How do you grip a helical surface where a few hydrophobic side chains lie among glutamates, aspartates and glutamines? This site on the TnpV protein from Actinomycetes poses that problem for a nanobody, since burying polar groups costs them their water.

The target sequence is: MNPYGTRMREHYAKHRATELAAIADPESFFEELGLQIEAEIDTLADQIAGPSDPSEGYLERVGRLTEARTTAESEVLRQHMRPGLTTPPNT

The starting nanobody is: QLQLVESGGGLVQAGGSMRLSCAASGFIFGYAMGWHRQAPGKQRELVAKIFLGYTNYDDSVKGRFTISRDNTKNTVYLQMNSLKVEDTAVYYCAASRSFRGVKESYWGQGTQVTVSS

In silico complex, binder last:
């Protein structure tokens, strides 16, 4: 199970215990959810980072990609960890 | 591999309503989901997309079409209201994501929507 699956299981145990109790196969559920959260983070981070810049140095590229991933991780986890409020604001 | 199957198309009178469904073979959380359409002799165009609960629409369908998703059923919907003859097309469900450095795109086979005057 990836770290996001583990974090989501802990979140359910603390804040969504009734929903956790209703899950027939929790190991499989959180393993799959963890992989889908990773994919959402990868997808959003790719959108934030944008295309490669060939004039960019190595350290500059690492910083940009790291910042994009950190931002994406925060946003994706925020959406998954808010009980009863899964719909984003109307934009 | 994610497989997508569209349903709900058919013949409808102008001004009518129709709901398309797109059933996926696996979890859709990690995917940006969308509906595209292709009219005869025209290029395929984006109609609506949804990612992380955020939606975007082509200007021609704003206020008439609504995209939504049900992650528990791995299904995406397109509610089409106030249909016009110009909405006649084959409608395709599409899914895309980046995962561990791999970009993926999947398409359904399409469903025909015909709007008669």
């Amino acid at each position: 199970m990836n770290p996001y699956g583990t974090r989501m299981r802990e979140h359910y145990a603390k804040h969504r215990a009734t929903e956790l109790a209703a899950i027939a196969d929790p190991e499989s559920f959180f393993e799959e959810l963890g992989l889908q959260i990773e994919a959402e983070i990868d997808t959003l981070a790719d959108q934030i980072a944008g295309p490669s810049d060939p004039s960019e140095g190595y350290l500059e590229r690492v910083g940009r990609l790291t910042e994009a991933r950190t931002t994406a991780e925060s946003e994706v986890l925020r959406q998954h960890m808010r009980p009863g409020l899964t719909t984003p604001p109307n934009t | 591999q994610l497989q997508l199957v569209e349903s709900g198309g058919g013949l409808v009178q102008a001004g009518g309503s129709m709901r398309l469904s797109c059933a996926a073979s696996g979890f859709i959380f990690g995917y940006a989901m969308g509906w595209h359409r292709q009219a005869p002799g025209k290029q395929r165009e984006l109609v609506a997309k949804i990612f992380l609960g955020y939606t975007n629409y082509d200007d021609s369908v704003k206020g008439r079409f609504t995209i939504s998703r049900d992650n528990t059923k791995n299904t995406v919907y397109l509610q089409m209201n106030s249909l016009k003859v110009e909405d006649t097309a084959v409608y395709y469900c599409a899914a895309s994501r980046s995962f561990r450095g791999v970009k993926e795109s999947y398409w359904g086979q399409g469903t025909q929507v015909t709007v008669s005057s």

All structures and outcomes here are computed from models of the interface, not measured. Numbering runs sequentially along each chain, without an antibody scheme.

Initially, the binder's CDR1 rests against target Glu32, Gln36 and Glu40, and CDR2 spans target Glu40 to Gln47, plus Glu75 and Gln79. In CDR3, Arg100 and Lys103 form salt bridges with target Glu38 and Asp46, respectively. Each candidate carries mutations to the parent, the best binder so far.

The first candidate combines Phe29Pro and Ala32Leu in CDR1, and predicted binding improves. Proline gives up the ring's packing against target Gln36 and Glu40, while leucine reaches target Gln47, where alanine had no stable contact. That reach may outweigh the loss, though neither mutation is tested alone. This becomes the parent.

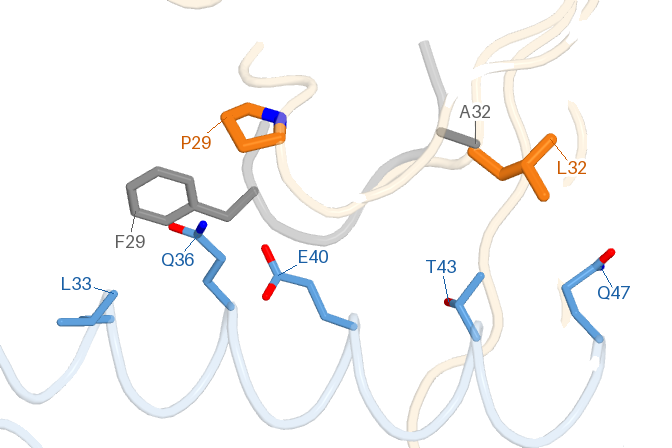
Phe29Pro and Ala32Leu, old side chains gray and new ones orange, with target Gln36, Glu40 and Gln47 in blue. Here and below, any dashes link polar atoms that lie close in one sampled model; the description keeps to bonds found in a majority of the models.

With Leu32Tyr in CDR1 and Phe99Tyr and Arg100Gly in CDR3, predicted affinity falls sharply. The model finds no reliable pose. In the parent, Phe99 lies against target Glu38 and Ala39, and glycine cannot replace the neighbouring arginine's salt bridge, a plausible cost.

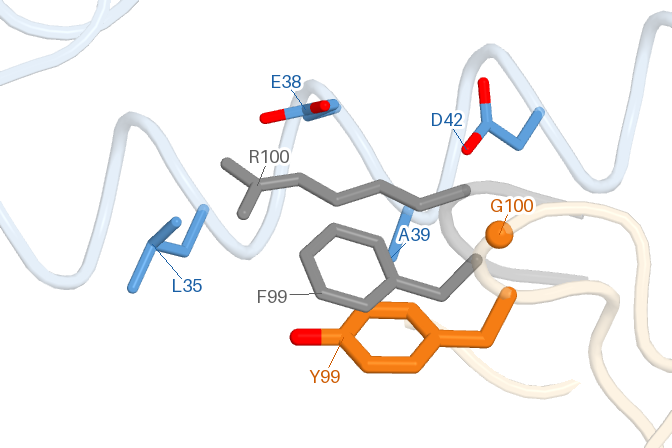
Phe99Tyr and Arg100Gly overlaid on the parent's pose, with target Glu38, Ala39 and Asp42.

Gly30Ser, Phe51Asn and Ser98Lys, one in each loop, reduce predicted binding. Lys98 forms a salt bridge with target Asp46, and Ser30 and Asn51 hydrogen-bond to target Thr43 and Gln47. However, CDR2 loses its packing against target Glu40 and its hydrogen bonds to Glu75 and Gln79, which the new polar contacts apparently cannot repay.

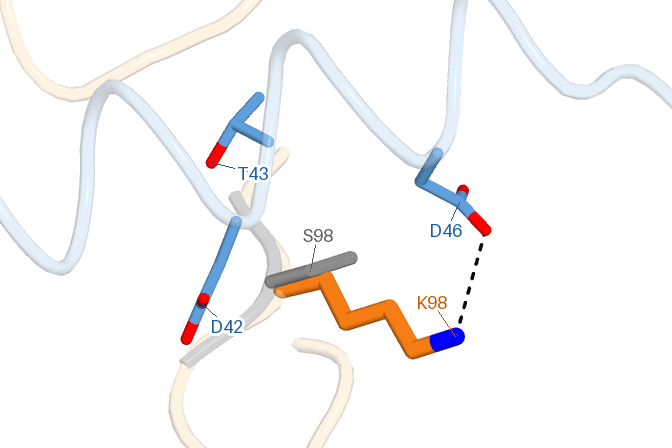
Ser98Lys beside target Asp42, Thr43 and Asp46.

A candidate carrying Pro29Asn, Leu32Ile and the CDR2 mutation Leu52Trp is less likely to bind, by the model. Tryptophan trades target Glu40 for Glu75, Val76 and Gln79, while binder Tyr54 loses its hydrogen bonds there, perhaps crowded out by the larger ring.

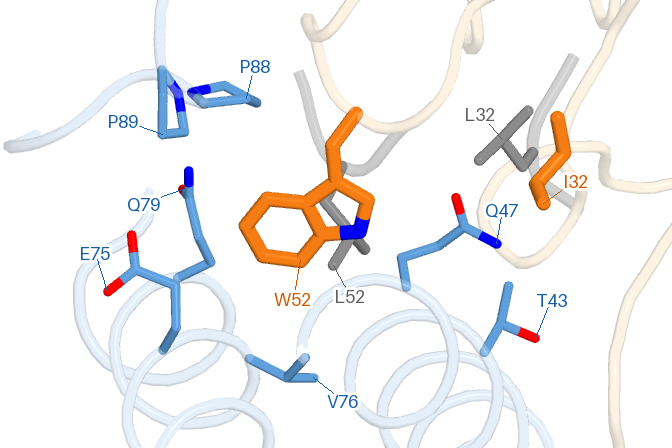
Leu52Trp and Leu32Ile with target Thr43, Gln47, Glu75, Val76 and Gln79.

Phe27Tyr and Gly30Asp in CDR1, with Tyr54His in CDR2, greatly reduce predicted binding. No dependable complex emerges. Aspartate would put negative charge near target Glu40, and histidine may not reach the tyrosine's partners.

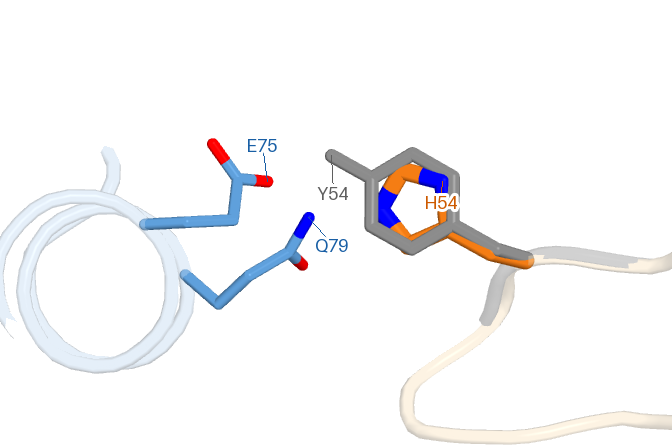
Tyr54His superimposed on the parent's pose, with target Glu75 and Gln79.

Predicted affinity drops steeply with Tyr54Phe plus Arg97Gln and Arg100Thr in CDR3. The pose is uncertain, but removing a hydrogen-bonding hydroxyl and two positive charges is plausibly costly beside this acidic surface.

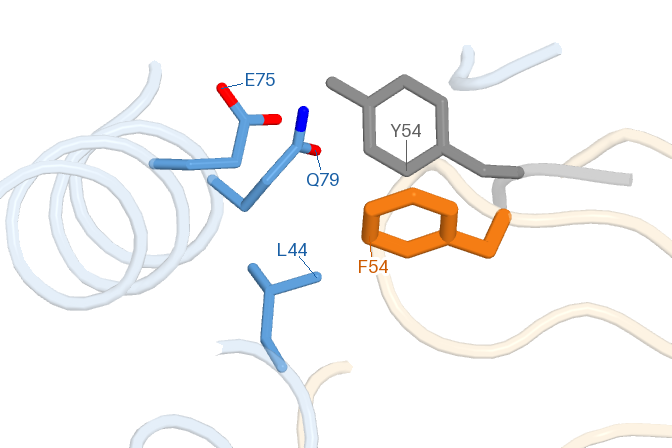
Tyr54Phe with target Leu44, Glu75 and Gln79.

Gly30Asn, Phe99Val and Arg100His make binding far less likely, by the model, which cannot place the binder with confidence. Valine is shorter than phenylalanine and histidine is mostly neutral, so the hold around target Glu38 probably suffers.

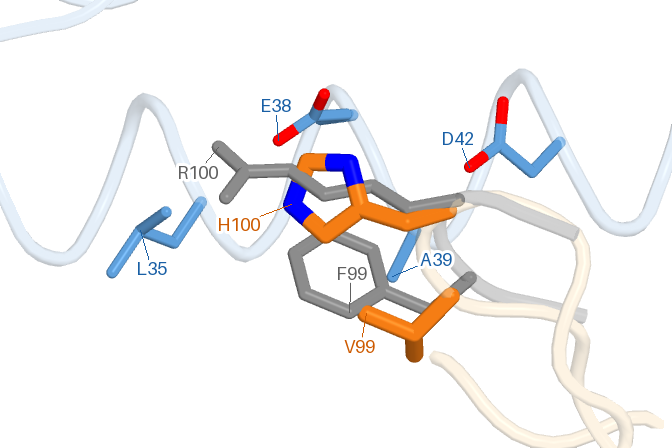
Arg100His and Phe99Val near target Glu38, Ala39 and Asp42.

Combining Gly30Tyr, Tyr54Val and Ser98Glu lowers predicted affinity substantially. There is no trustworthy pose to inspect. The parent's Ser98 sits against target Asp42 and hydrogen-bonds to Asp46, so a glutamate there would likely be repelled.

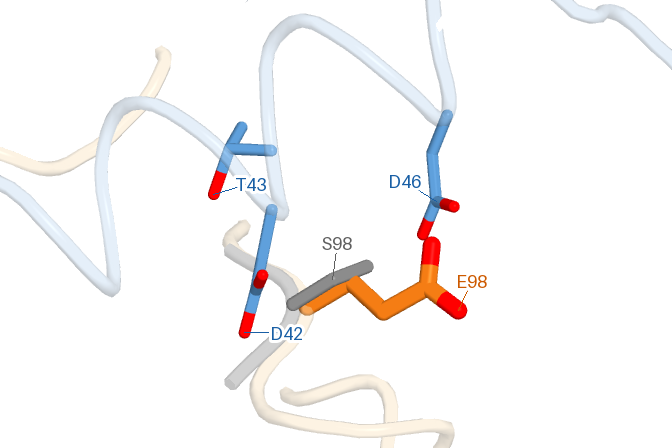
Ser98Glu placed on the parent's pose, with target Asp42, Thr43 and Asp46.

With Pro29Ser, Phe51Leu and Tyr54Ile, predicted affinity rises. Ser29 hydrogen-bonds to target Asn90, and Leu51 keeps only target Leu44 of the ring's partners. Ile54 packs against target Glu75 and Gln79, where tyrosine made hydrogen bonds. Binder Leu52 also gains target Gln79 and His80, and the binder's Gly53 makes a backbone hydrogen bond with that glutamine. Smaller side chains may let CDR2 settle closer. All three mutations carry forward.

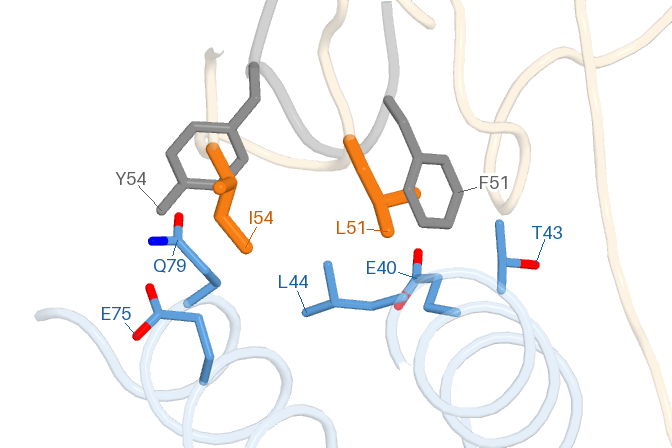
Tyr54Ile and Phe51Leu with target Glu40, Leu44, Glu75 and Gln79.

Ser29Pro, together with Lys49Tyr and Leu52Ile in CDR2, improves predicted binding. Tyr49 replaces lysine's hydrogen bond to target Gln47 with packing against both Leu44 and Gln47. Ile52 keeps target Glu40 and Gln79 but releases Val76 and His80, while binder Leu32, Leu51 and Ile54 pick up target Thr43, Glu40 and Val76, respectively. The bonds to target Asn90 disappear, suggesting that broader packing on the helices compensates. This is the new parent.

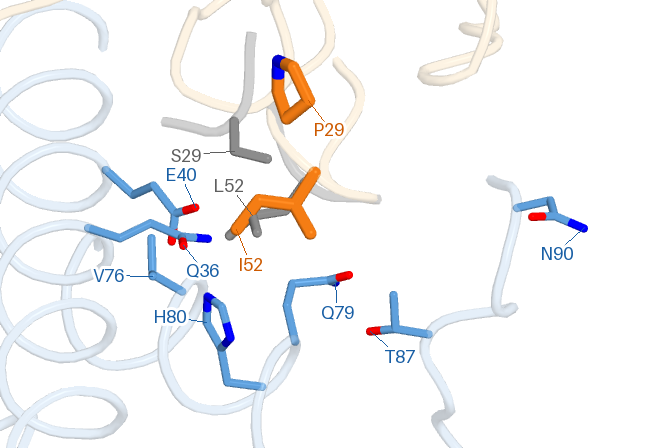
Leu52Ile and Ser29Pro with target Glu40, Val76, Gln79, His80 and Asn90.

The CDR3 pair Ser96Tyr and Lys103Asn leaves predicted binding essentially unchanged. Where serine only grazed target Thr43, tyrosine lies against it and hydrogen-bonds to target Asp46. That aspartate loses its salt bridge to binder Lys103 and its hydrogen bond to binder Ser98, so the exchange seems even. The parent stays.

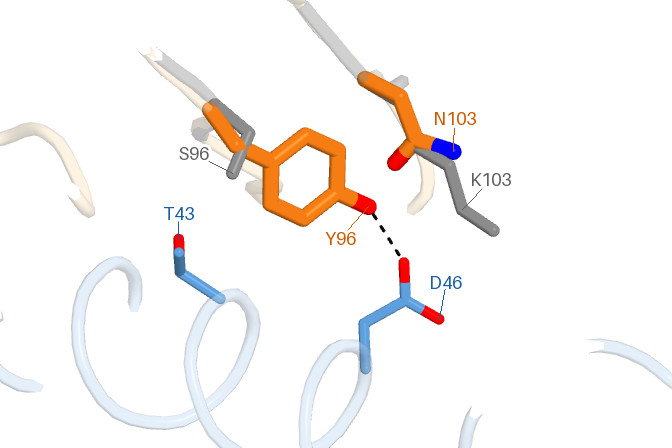
Ser96Tyr and Lys103Asn beside target Thr43 and Asp46.

Leu32Ala, Tyr49Lys and Ile54Tyr restore three starting residues, and predicted affinity falls a long way. Alanine and lysine only brush target Gln47, and tyrosine meets target Leu44 instead of Glu75, Val76 and Gln79. The pose shifts, supporting the idea that the parent's residues jointly seat the binder.

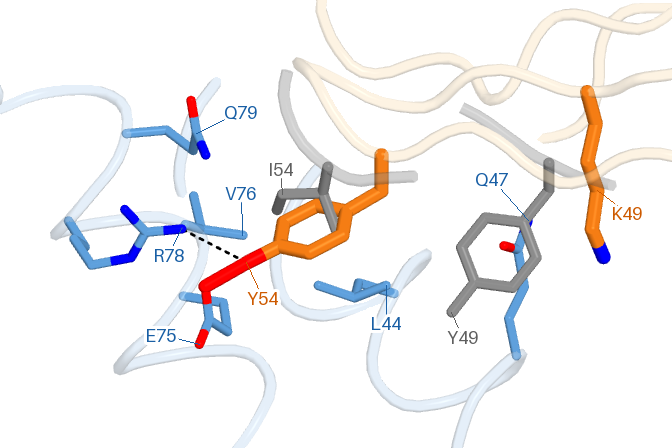
Ile54Tyr and Tyr49Lys with target Leu44, Gln47, Glu75, Val76 and Gln79.

The candidate with Ile52Tyr and Phe99Lys is much less likely to bind, by the model. It docks differently, with Tyr52 just skimming target Glu40 and Lys99 finding no lasting partner. Both loops lose packing, so either mutation could be responsible.

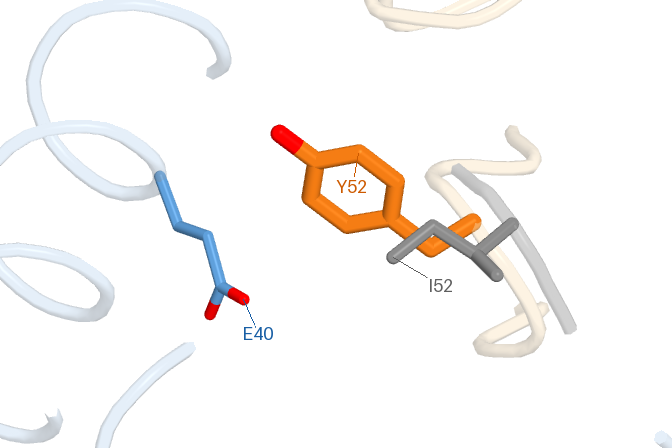
Ile52Tyr near target Glu40, with the parent overlaid on the new pose.

Ile54Tyr, Ser98Asn and Phe99Ile strongly reduce predicted binding. Asparagine preserves serine's hydrogen bonds, but Ile99 loses target Glu38 and Ala39. In a shifted pose, Tyr54 bonds to target Glu40 and leaves Glu75 and Val76. Lost packing seems the likelier cause.

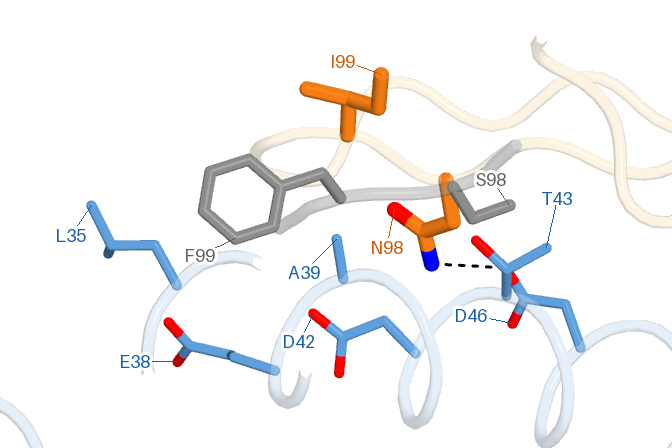
Ser98Asn and Phe99Ile with target Glu38, Ala39, Asp42, Thr43 and Asp46.

For Leu32Ala, Ser98Tyr and Phe99Leu, the fall in predicted affinity is large. Ala32 and Leu99 hardly reach the target, and Tyr98 lacks serine's hydrogen bond to target Asp46. Binder Arg100, though unmutated, loses its bonds to target Glu38 and Asp42, suggesting that its neighbours position it.

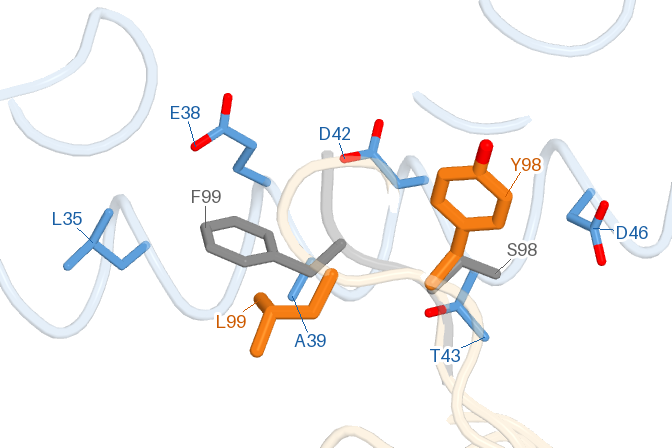
Ser98Tyr and Phe99Leu near target Glu38, Ala39, Asp42 and Asp46.

Tyr49Met, Phe99Val and Arg100Tyr cut predicted binding severely. Methionine retains target Gln47 but not Leu44, valine merely grazes target Ala39, and tyrosine replaces neither arginine's salt bridge nor its backbone hydrogen bond to target Asp42. Each loss may contribute.

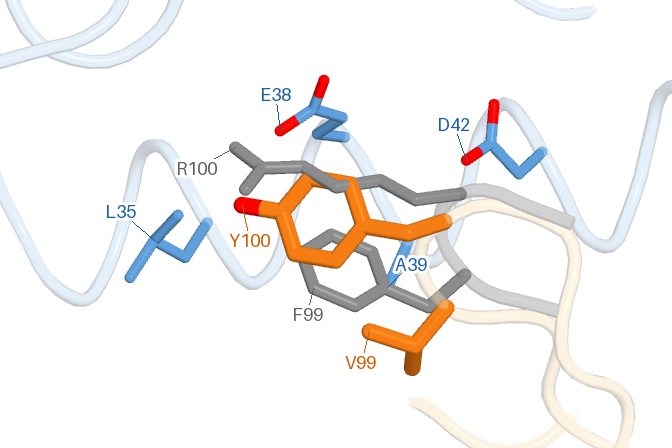
Arg100Tyr and Phe99Val with target Leu35, Glu38, Ala39 and Asp42.

With Leu51Ala, Ile54Tyr and Ser98Asn, the model makes binding far less likely. Alanine loses target Glu40 and Leu44, probably for lack of reach, and tyrosine keeps only target Gln79. The binder shifts, and this time asparagine misses target Asp46.

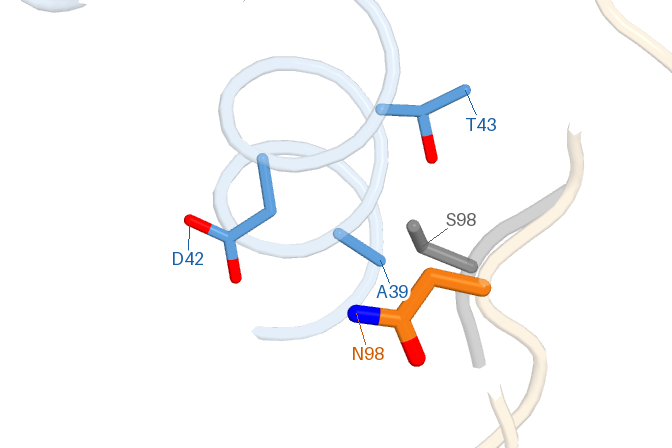
Ser98Asn with target Ala39, Asp42 and Thr43, the parent overlaid on the new pose.

Arg97Asn, Ser98Trp and Arg100Lys lower predicted affinity. Position 97 remains peripheral, and tryptophan lies across target Asp42, Thr43 and Asp46. Lys100 has no persistent contact despite its charge, and binder Phe99 comes off target Glu38 and Ala39. The bulky ring may displace the loop, or lysine may substitute poorly for arginine.

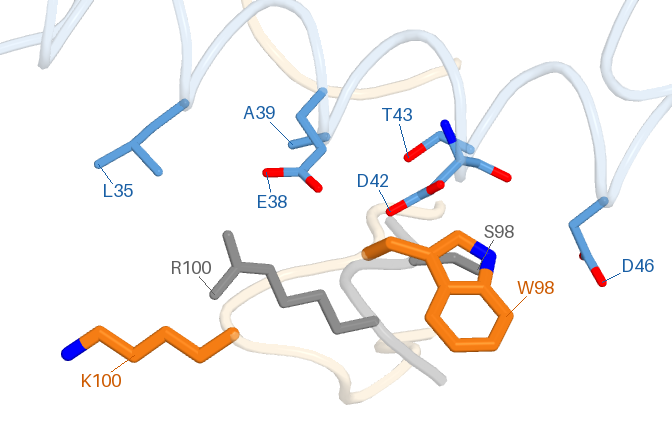
Ser98Trp and Arg100Lys with target Glu38, Asp42, Thr43 and Asp46.

Pairing Leu51Gly with Ser96Glu sharply reduces predicted binding. No convincing pose results. Glycine removes the side chain that covered target Glu40 and Leu44, and glutamate probably clashes electrostatically with the acidic helix.

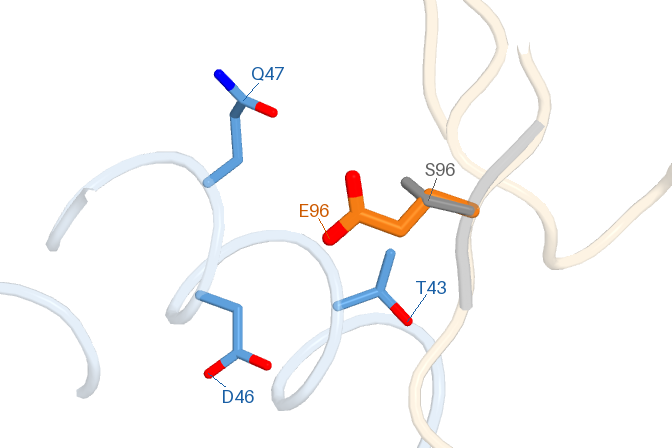
Ser96Glu overlaid on the parent's pose, with target Thr43, Asp46 and Gln47.

The best design overall is: QLQLVESGGGLVQAGGSMRLSCAASGFIPGYLMGWHRQAPGKQRELVAYILIGITNYDDSVKGRFTISRDNTKNTVYLQMNSLKVEDTAVYYCAASRSFRGVKESYWGQGTQVTVSS

It carries Phe29Pro, Ala32Leu, Lys49Tyr, Phe51Leu, Leu52Ile and Tyr54Ile. Its predicted binding is much improved over the start, and its interface is confidently modelled.

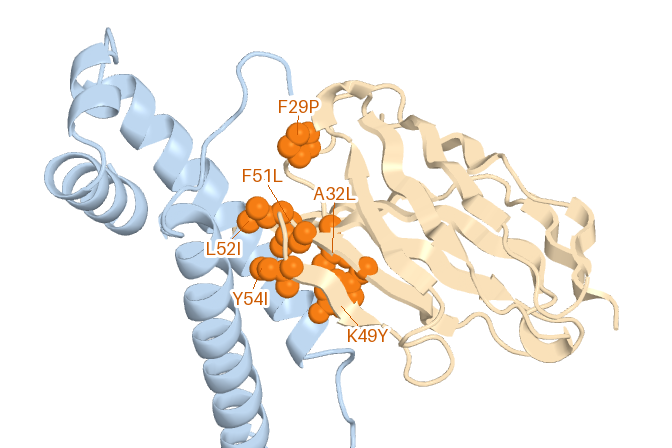
The final complex, target pale blue and binder pale orange, with side chains that differ from the start as orange spheres.

For this target, the predictions favor hydrophobic packing from CDR1 and CDR2. Binder Leu32 and Tyr49 together cover target Thr43, Leu44 and Gln47. The medium-sized aliphatic residues Leu51, Ile52 and Ile54 cover target Glu40, Leu44, Glu75, Val76 and Gln79, with binder Gly53 adding a backbone hydrogen bond.

In CDR3 they favor the original chemistry: a small hydrogen-bonding Ser98 at target Asp42, Thr43 and Asp46, an aromatic Phe99 on target Glu38 and Ala39, and a positive Arg100 at target Glu38. Binder Lys103 pairs with target Asp46, though that contact appears exchangeable. The predictions disfavor replacing binder residues 98 to 100, adding acidic side chains, putting large aromatics at 52, restoring tyrosine at 54, or trimming 32 or 51 to a very small residue. Because every candidate combines mutations, these preferences for single positions remain inferences.